The target is RNA polymerase sigma-70 factor, possibly a single domain of it.

Target sequence: MIAATSDIIFWDRFQQGDATAFEMLFNQQWEPLMRYACSIIEDHALVQDVLQNFFIELWQKRTTLPRPESVQAFLVFMLRHRLLNALRSEDIRSRHEQGFAKLVDQEEGHTASQLYMKEVYAQLHHYVDSLPPRMRQVFYMHRMEHKTVAEIASLLNASEQTIRNQLNTATKRLRLQLKSSFLTLFL

Starting nanobody (both chains numbered sequentially): QVQLAESGGGLVQAGGSLRLSCAASGRNFRVIMRGWFRQAPGKERDFVAGIVVSSGSKYYADSVKGRFTITRDNYKNTLYLQMDSLKPEDTAVYYCKGLFLLEDDDYLADVWGQGTLVTVSS

Modelled complex:
């Protein structure tokens, strides 16, 4: 089949900093990824913003990316986490509850993206384990179990501001440890 | 660095037309994507129209399809939005945006213009 072969040809060159290869990859992937995201989230301006920032980060992290079997499947896997991240704030999440739920449900798929998910989470788990115990617990509840700040505050008998502070500190610590790695795309 | 400057906004009666322009200036960049967004008072930013430069593919919000046309002048690095059959609900500050690869820094950046006000009176 033709489309998947073209994606792989440009991936290797893009990782080496070939701007023309990046343009071709962008041209091939923008419309399918946009269509995927818009099928989940009705706010097309939000989707546009998330998708553009995703490609900006993809370019910046290009040398740290793995070489996937399927470029499109790998990009959908990463984009799903960026969409979850964008919907994570309580104001945005309440307006997009159905889209958020759809993205969470997709985590249980049996695809090549599931194998990458396991590998990504194994690497992230190593870094998250270095966090202080309560901060680690709060991070897992928020990012892996998809609990809101309010839910975590209630479950742990703490203020919402305390939970927000712990999440911000955890994210900052992890970003410092991960530096230029593509794994920052999952924070 | 790349800078964007919009022009062509103003006051127009319903049913009228306006043409917005957005000039890109700077050196050593590739244009990946260009677009128009708008923000009405008290509302969130809306997508209006976009173009993927290398493919020429154009995208429009449902609310403007058939009335608005995005075009680009390759030689002048200028983006246009032709707005026809204008309605009072089109009243907003219109922003142009570009996704640029800045070749000096190998940096991919979103760049926004300052905005131009379009007012459509009934």
């Amino acid at each position: 089949m033709i489309a998947a072969t073209s994606d792989i040809i440009f991936w290797d060159r893009f990782q080496q900093g070939d701007a023309t290869a990046f343009e071709m990859l962008f041209n091939q992937q923008w419309e399918p990824l946009m269509r995927y995201a818009c099928s989940i989230i009705e706010d097309h301006a939000l989707v546009q913003d998330v998708l553009q920032n995703f490609f900006i980060e993809l370019w910046q992290k290009r040398t740290t990316l793995p070489r996937p079997e399927s470029v499109q499947a790998f990009l959908v896997f990463m984009l799903r986490h960026r969409l979850l991240n964008a919907l994570r704030s309580e104001d945005i999440r309440s307006r997009h509850e159905q889209g958020f739920a759809k993205l969470v449900d997709q985590e249980e798929g049996h695809t090549a993206s599931q194998l990458y998910m396991k590998e990504v989470y194994a690497q992230l788990h190593h870094y998250v384990d270095s966090l202080p115990p309560r901060m680690r617990q709060v991070f897992y509840m928020h990012r892996m179990e998809h609990k809101t700040v309010a839910e975590i505050a209630s479950l742990l008998n703490a203020s919402e501001q305390t939970i927000r502070n712990q999440l911000n500190t955890a994210t900052k610590r992890l970003r410092l440890q991960l530096k230029s790695s593509f794994l920052t795309l999952f924070l | 660095q790349v800078q964007l400057a919009e022009s062509g906004g103003g006051l127009v009666q319903a049913g009228g037309s306006l043409r917005l322009s957005c000039a890109a200036s700077g050196r050593n960049f590739r244009v990946i994507m260009r677009g128009w967004f708008r923000q009405a008072p008290g509302k969130e930013r809306d997508f209006v129209a976009g173009i993927v430069v290398s493919s020429g593919s154009k995208y429009y919000a449902d609310s403007v399809k058939g009335r608005f046309t995005i075009t680009r002048d390759n030689y002048k690095n200028t983006l246009y939005l032709q707005m026809d059959s204008l309605k009072p609900e089109d009243t907003a500050v219109y922003y142009c945006k570009g996704l640029f690869l800045l070749e000096d820094d190998d940096y991919l950046a979103d760049v926004w213009g300052q905005g131009t006000l379009v007012t459509v009176s009934s």

All structures and binding changes here are computational predictions rather than measurements.

The first candidate is S55T, in CDR2, where the binder's serine hydrogen-bonds to target Asn27. Following S55T, the binder is predicted to bind more weakly. Threonine touches Asn27 without the hydrogen bond, perhaps because its methyl group misaligns the hydroxyl. Binder Met33 also trades target Phe26 for Gln52, and binder Glu44 loses its salt bridge to target Arg95. The starting design remains the running best.

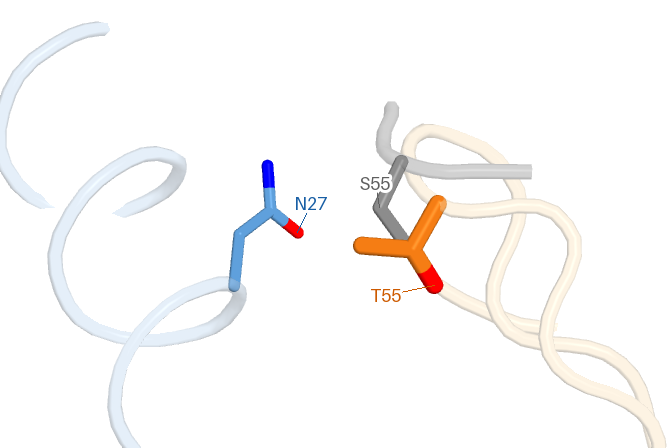
S55T beside target Asn27, with the old side chain gray, the new one orange and target residues blue. Only one of the repeated predictions is pictured each time, with dashes for its possible hydrogen bonds; the text goes by what most predictions agree on, which may be fewer bonds.

The next candidate pairs V52A with A109Q. Binder Val52, in CDR2, rests against target Phe26 and Trp30, while Ala109, in CDR3, only grazes target Ile56. In this variant, the modelled hold on the target is far weaker. No reliable complex emerges, and neither substitution can be blamed individually. Both are dropped.

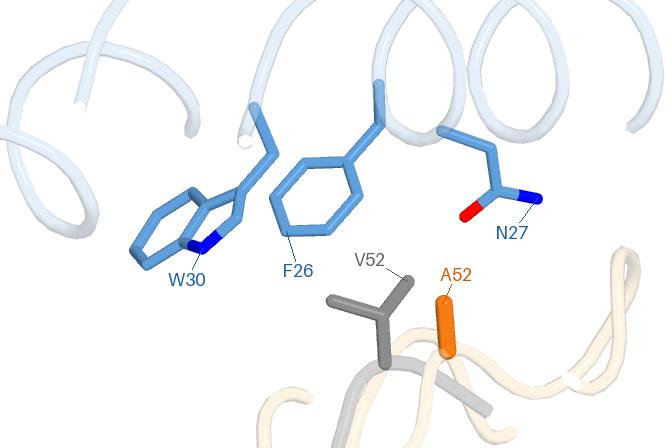
V52A with target Phe26, Asn27 and Trp30.

V52T changes the same valine alone, at its contact with target Phe26 and Trp30. The predicted consequence for complex formation is a large loss, with no dependable placement of the binder. Threonine has nearly valine's shape, so the likely cost is a polar hydroxyl against aromatic rings. Valine stays.

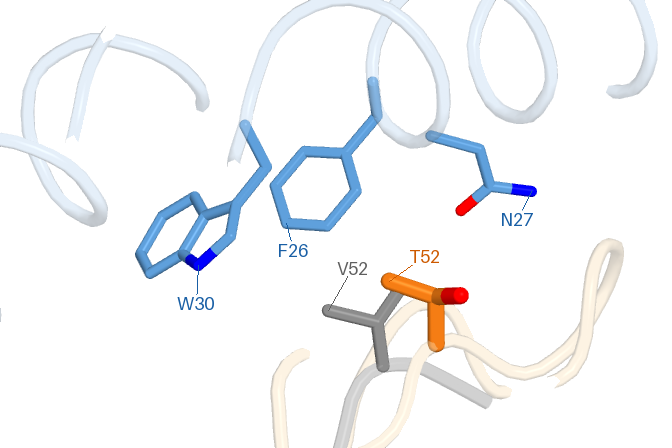
V52T with target Phe26, Asn27 and Trp30.

I32Y and D106P come together. Binder Ile32, in CDR1, lies against target Glu23 and Phe26, and Asp106, in CDR3, makes a backbone hydrogen bond to target Trp59. Relative to the running best, the pair greatly weakens the predicted association, leaving the binding geometry uncertain. Proline could distort the loop, or tyrosine's hydroxyl could lack a partner. Neither is kept.

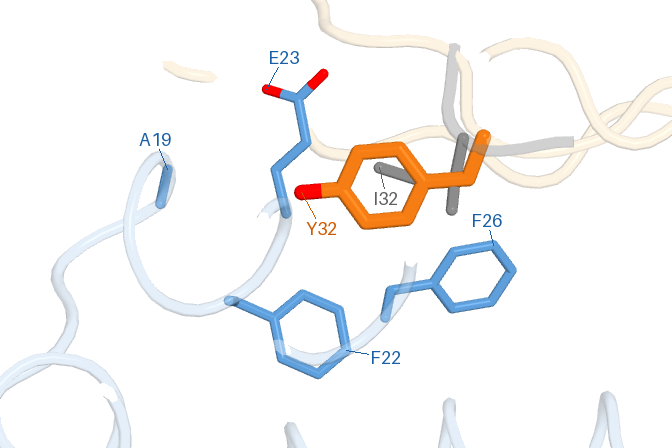
I32Y with target Ala19, Phe22, Glu23 and Phe26.

D106W alone replaces the aspartate whose backbone bonds to target Trp59. Following D106W, the binder is expected to bind far more weakly, and the model cannot place it reliably. A backbone bond could in principle survive the swap, so aspartate may be supporting a loop shape that bulky tryptophan does not. Aspartate is retained.

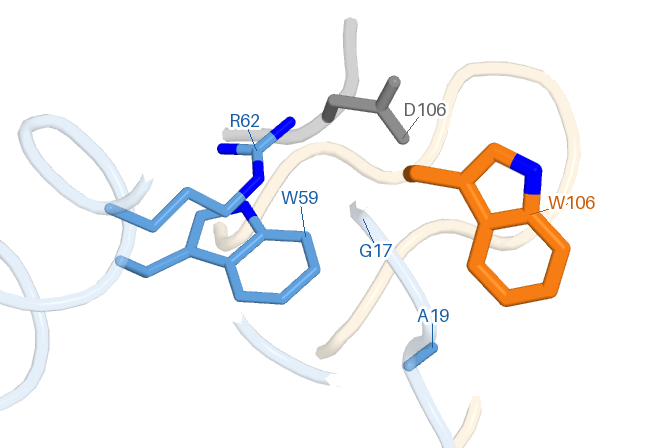
D106W with target Gly17, Ala19, Trp59 and Arg62.

Next are L108V and D110Y, both in CDR3. Binder Leu108 nestles against target Phe22, Ile56 and Trp59, while Asp110 touches Ile56 and sits near the like-charged target Asp49. In this variant, the computed hold is far weaker, with no trustworthy structure. Valine may be too short for the hydrophobic patch, though tyrosine could also be responsible. Both are discarded.

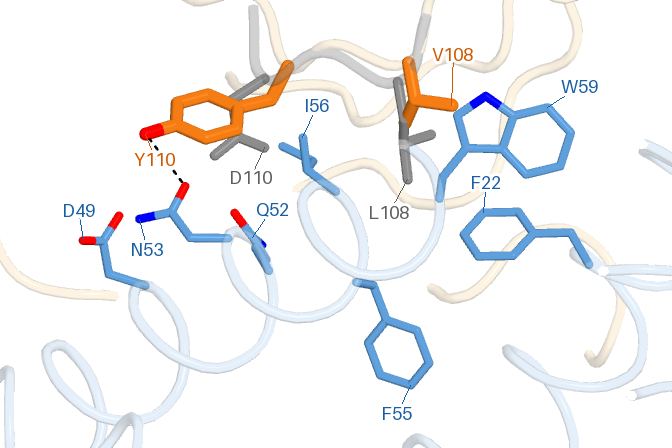
L108V and D110Y with target Phe22, Asp49, Gln52, Asn53, Phe55, Ile56 and Trp59.

L101Q and L108Y alter the CDR3 leucines flanking target Trp59. Leu101 also touches target Ala19, and Leu108 touches target Phe22 and Ile56. The predicted result is a large loss, without a settled binding mode. Glutamine adds polarity and tyrosine adds bulk, and either could disturb this nonpolar contact. The leucines stay.

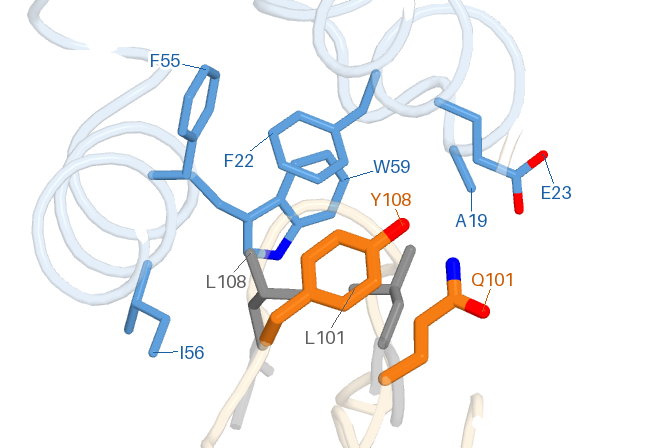
L108Y and L101Q overlaid on the running best's pose, with target Ala19, Phe22, Glu23, Phe55, Ile56 and Trp59.

L108K changes only the leucine facing target Phe22, Ile56 and Trp59. Relative to the running best, it sharply weakens the modelled association, and no credible complex forms. Burying a charge among these hydrophobic side chains is probably costly. Lysine is not kept.

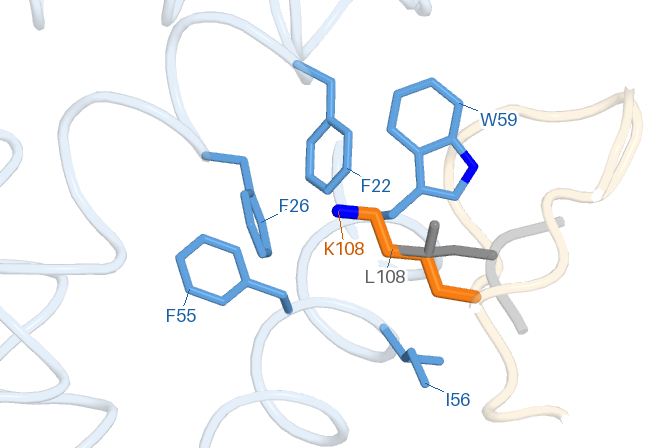
L108K overlaid on the running best's pose, with target Phe22, Phe26, Phe55, Ile56 and Trp59.

Another candidate combines S55K, at the serine bonded to target Asn27, with L108P, at the leucine in the hydrophobic patch. Following these substitutions, predicted binding is far weaker and the binder's position is unresolved. Proline would shorten the side chain and constrain CDR3, while lysine removes the serine hydroxyl. Their effects cannot be separated, and both are dropped.

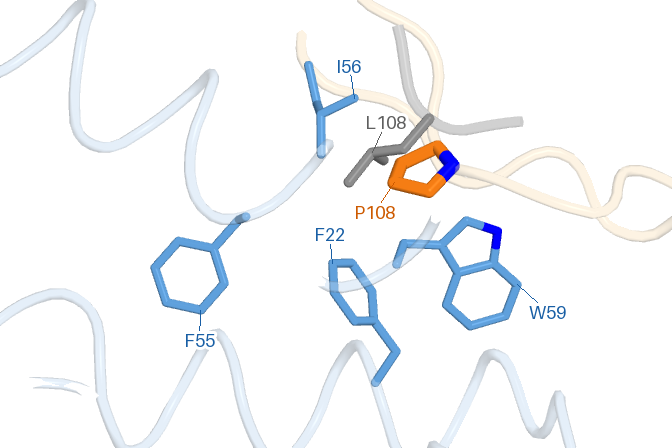
L108P with target Phe22, Phe55, Ile56 and Trp59.

K97E and Y107T both lie in CDR3. Binder Lys97 forms a salt bridge with target Asp49 and a hydrogen bond with target Gln52, while Tyr107 merely brushes target Trp59 and Gln60. In this variant, the expected hold is far weaker, with no convincing arrangement of the chains. Repulsion between the new glutamate and Asp49 is plausible, but Y107T may contribute. The starting design still stands.

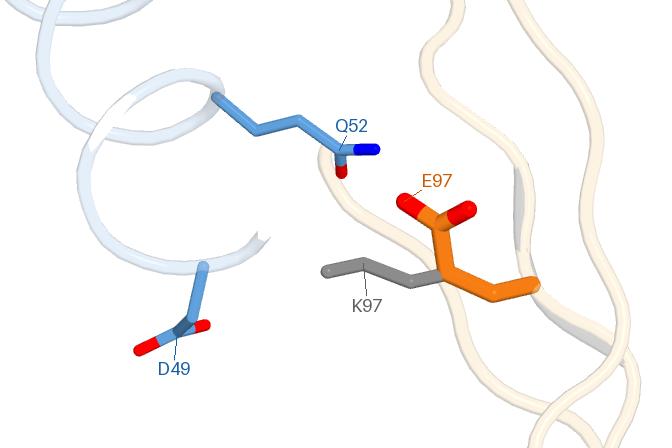
K97E overlaid on the running best's pose, with target Asp49 and Gln52.

I32F and M33Y change neighbours in CDR1. Binder Ile32 touches target Glu23 and Phe26, and Met33 touches target Phe26 and Trp30. The predicted consequence for complex formation is a gain. Phe32 keeps isoleucine's contacts and reaches target Phe22, while Tyr33 meets target Trp30 and Gln52 and hydrogen-bonds to Gln48. Binder Val52 loses target Phe26, and Asp110 slips away from target Ile56. The rings probably fill this aromatic surface better, though the credit belongs to the pair. This becomes the running best.

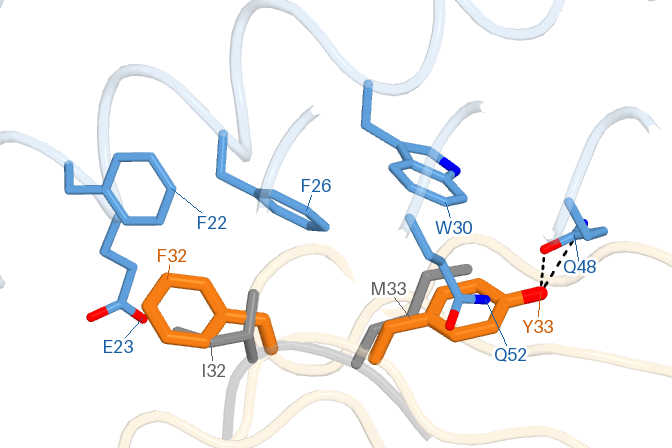
M33Y and I32F with target Phe22, Glu23, Phe26, Trp30, Gln48 and Gln52.

S57N replaces a CDR2 serine that makes only glancing contact with target Glu31. Relative to the running best, it leaves the predicted association about the same. Asparagine hydrogen-bonds to Glu31, and binder Tyr33 and Val52 both pick up target Phe26. The new bond may do little more than replace one to water. Serine stays.

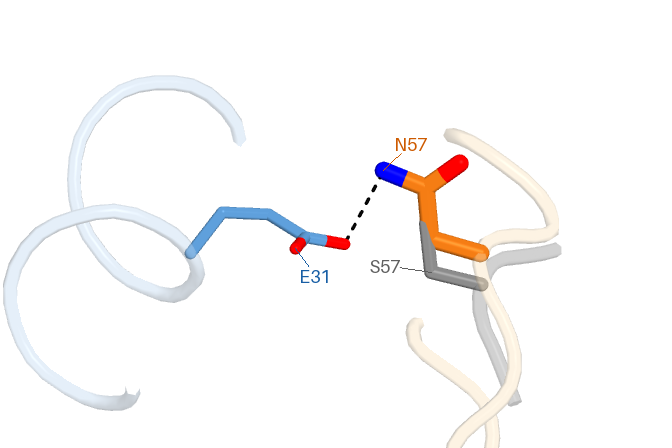
S57N beside target Glu31.

L101I alters the CDR3 leucine lying against target Ala19 and Trp59. Following L101I, the binder is predicted to bind far more weakly. Isoleucine keeps those contacts and adds target Phe22, and binder Asp110 regains target Ile56, so the contacts do not explain the loss. Branching closer to the backbone may strain the loop. Leucine is retained.

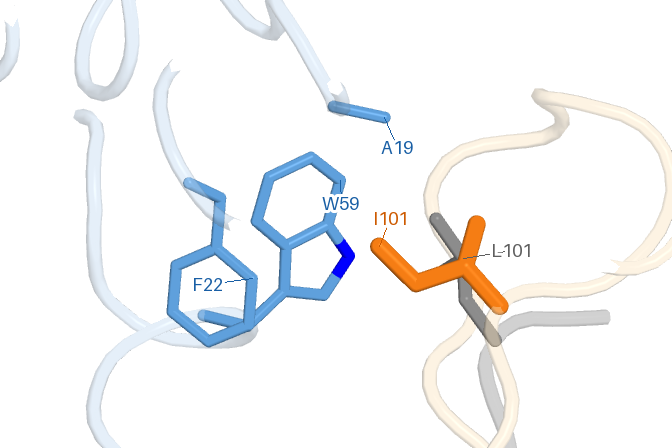
L101I with target Ala19, Phe22 and Trp59.

V52A returns alone, at a valine that now rests only on target Trp30. In the V52A variant, the modelled hold is stronger. Alanine still touches Trp30, binder Ser54 gains contact with target Asn27, and binder Tyr59 hydrogen-bonds to Trp30 and reaches target Gln48. A smaller nonpolar side chain may let CDR2 settle closer. The earlier loss with V52A could reflect either A109Q or the original CDR1. This is the new running best.

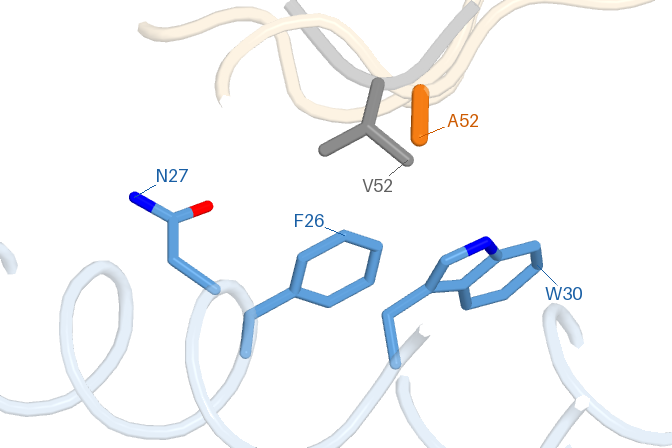
V52A with target Phe26, Asn27 and Trp30.

D110H replaces a CDR3 aspartate that now just skims target Gln52, Asn53 and Ile56. The computed effect on complex formation is a gain. Histidine lies against Gln52 and Ile56 and hydrogen-bonds to Asn53. Binder Ser55 gains contact with target Glu31 and Leu99 with target Gln52, while Tyr59 loses target Gln48. A polar ring seems to suit this mixed surface, and removing a negative charge near target Asp49 may help. D110H is carried forward.

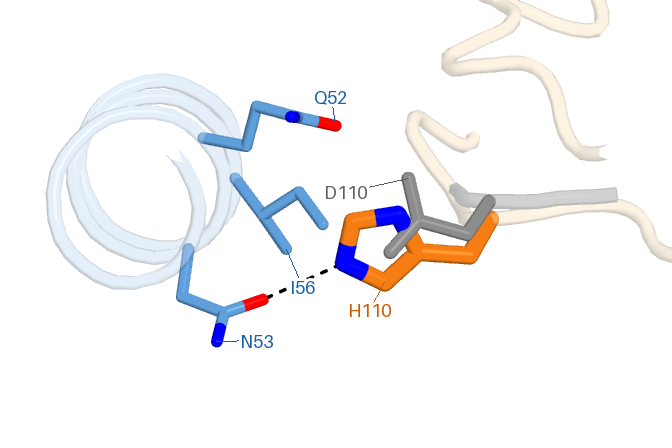
D110H with target Gln52, Asn53 and Ile56.

H110P replaces that histidine, which touches target Gln52 and Ile56 and bonds to Asn53. Relative to the running best, it weakens the predicted association. Proline keeps only Ile56, and its side chain cannot hydrogen-bond, which probably explains part of the loss. CDR2 contacts also shift: binder Ala52 loses target Trp30 and Ser55 loses target Glu31, while Ser54 gains a bond to target Glu23. Histidine stays.

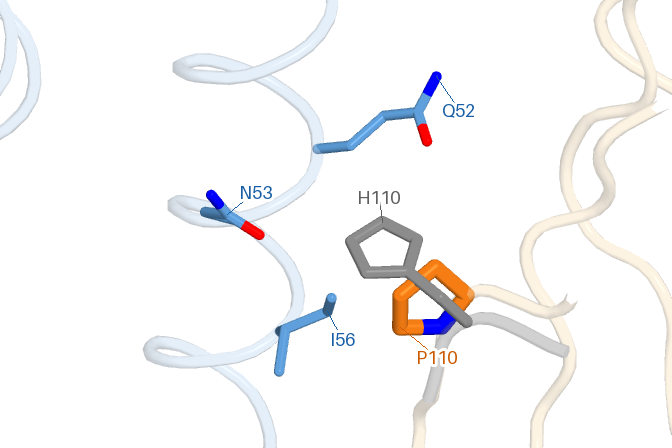
H110P with target Gln52, Asn53 and Ile56.

The best design overall carries I32F, M33Y, V52A and D110H. It is predicted to bind far more strongly than the start, through a confidently modelled interface.

Final sequence: QVQLAESGGGLVQAGGSLRLSCAASGRNFRVFYRGWFRQAPGKERDFVAGIAVSSGSKYYADSVKGRFTITRDNYKNTLYLQMDSLKPEDTAVYYCKGLFLLEDDDYLAHVWGQGTLVTVSS

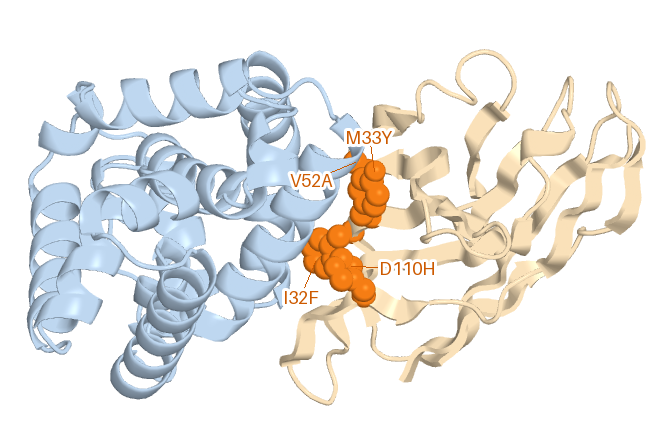
The final complex, with the target pale blue, the binder pale orange and side chains that differ from the start as orange spheres.

The predictions favor a binder that covers the helical face formed by target Phe22, Phe26, Trp30, Ile56 and Trp59 with well-fitted nonpolar side chains. On the binder, that means the aromatic pair Phe32 and Tyr33, leucines at 99, 101 and 108, and, alongside that pair, a small alanine at 52.

Around this core, they favor polar partners. Binder Arg30 pairs with target Glu23, Tyr33 bonds to target Gln48, Lys97 to target Gln52, and His110 to target Asn53. The binder's CDR2 serines and Tyr59 engage target Asn27, Trp30 and Glu31, while the Asp106 backbone holds target Trp59.

The models disfavor charge at binder position 108, threonine at 52 or 55, tryptophan at 106, proline in place of His110, and even isoleucine at 101. Negative charge near target Asp49 also looks unfavorable, though that evidence is less direct.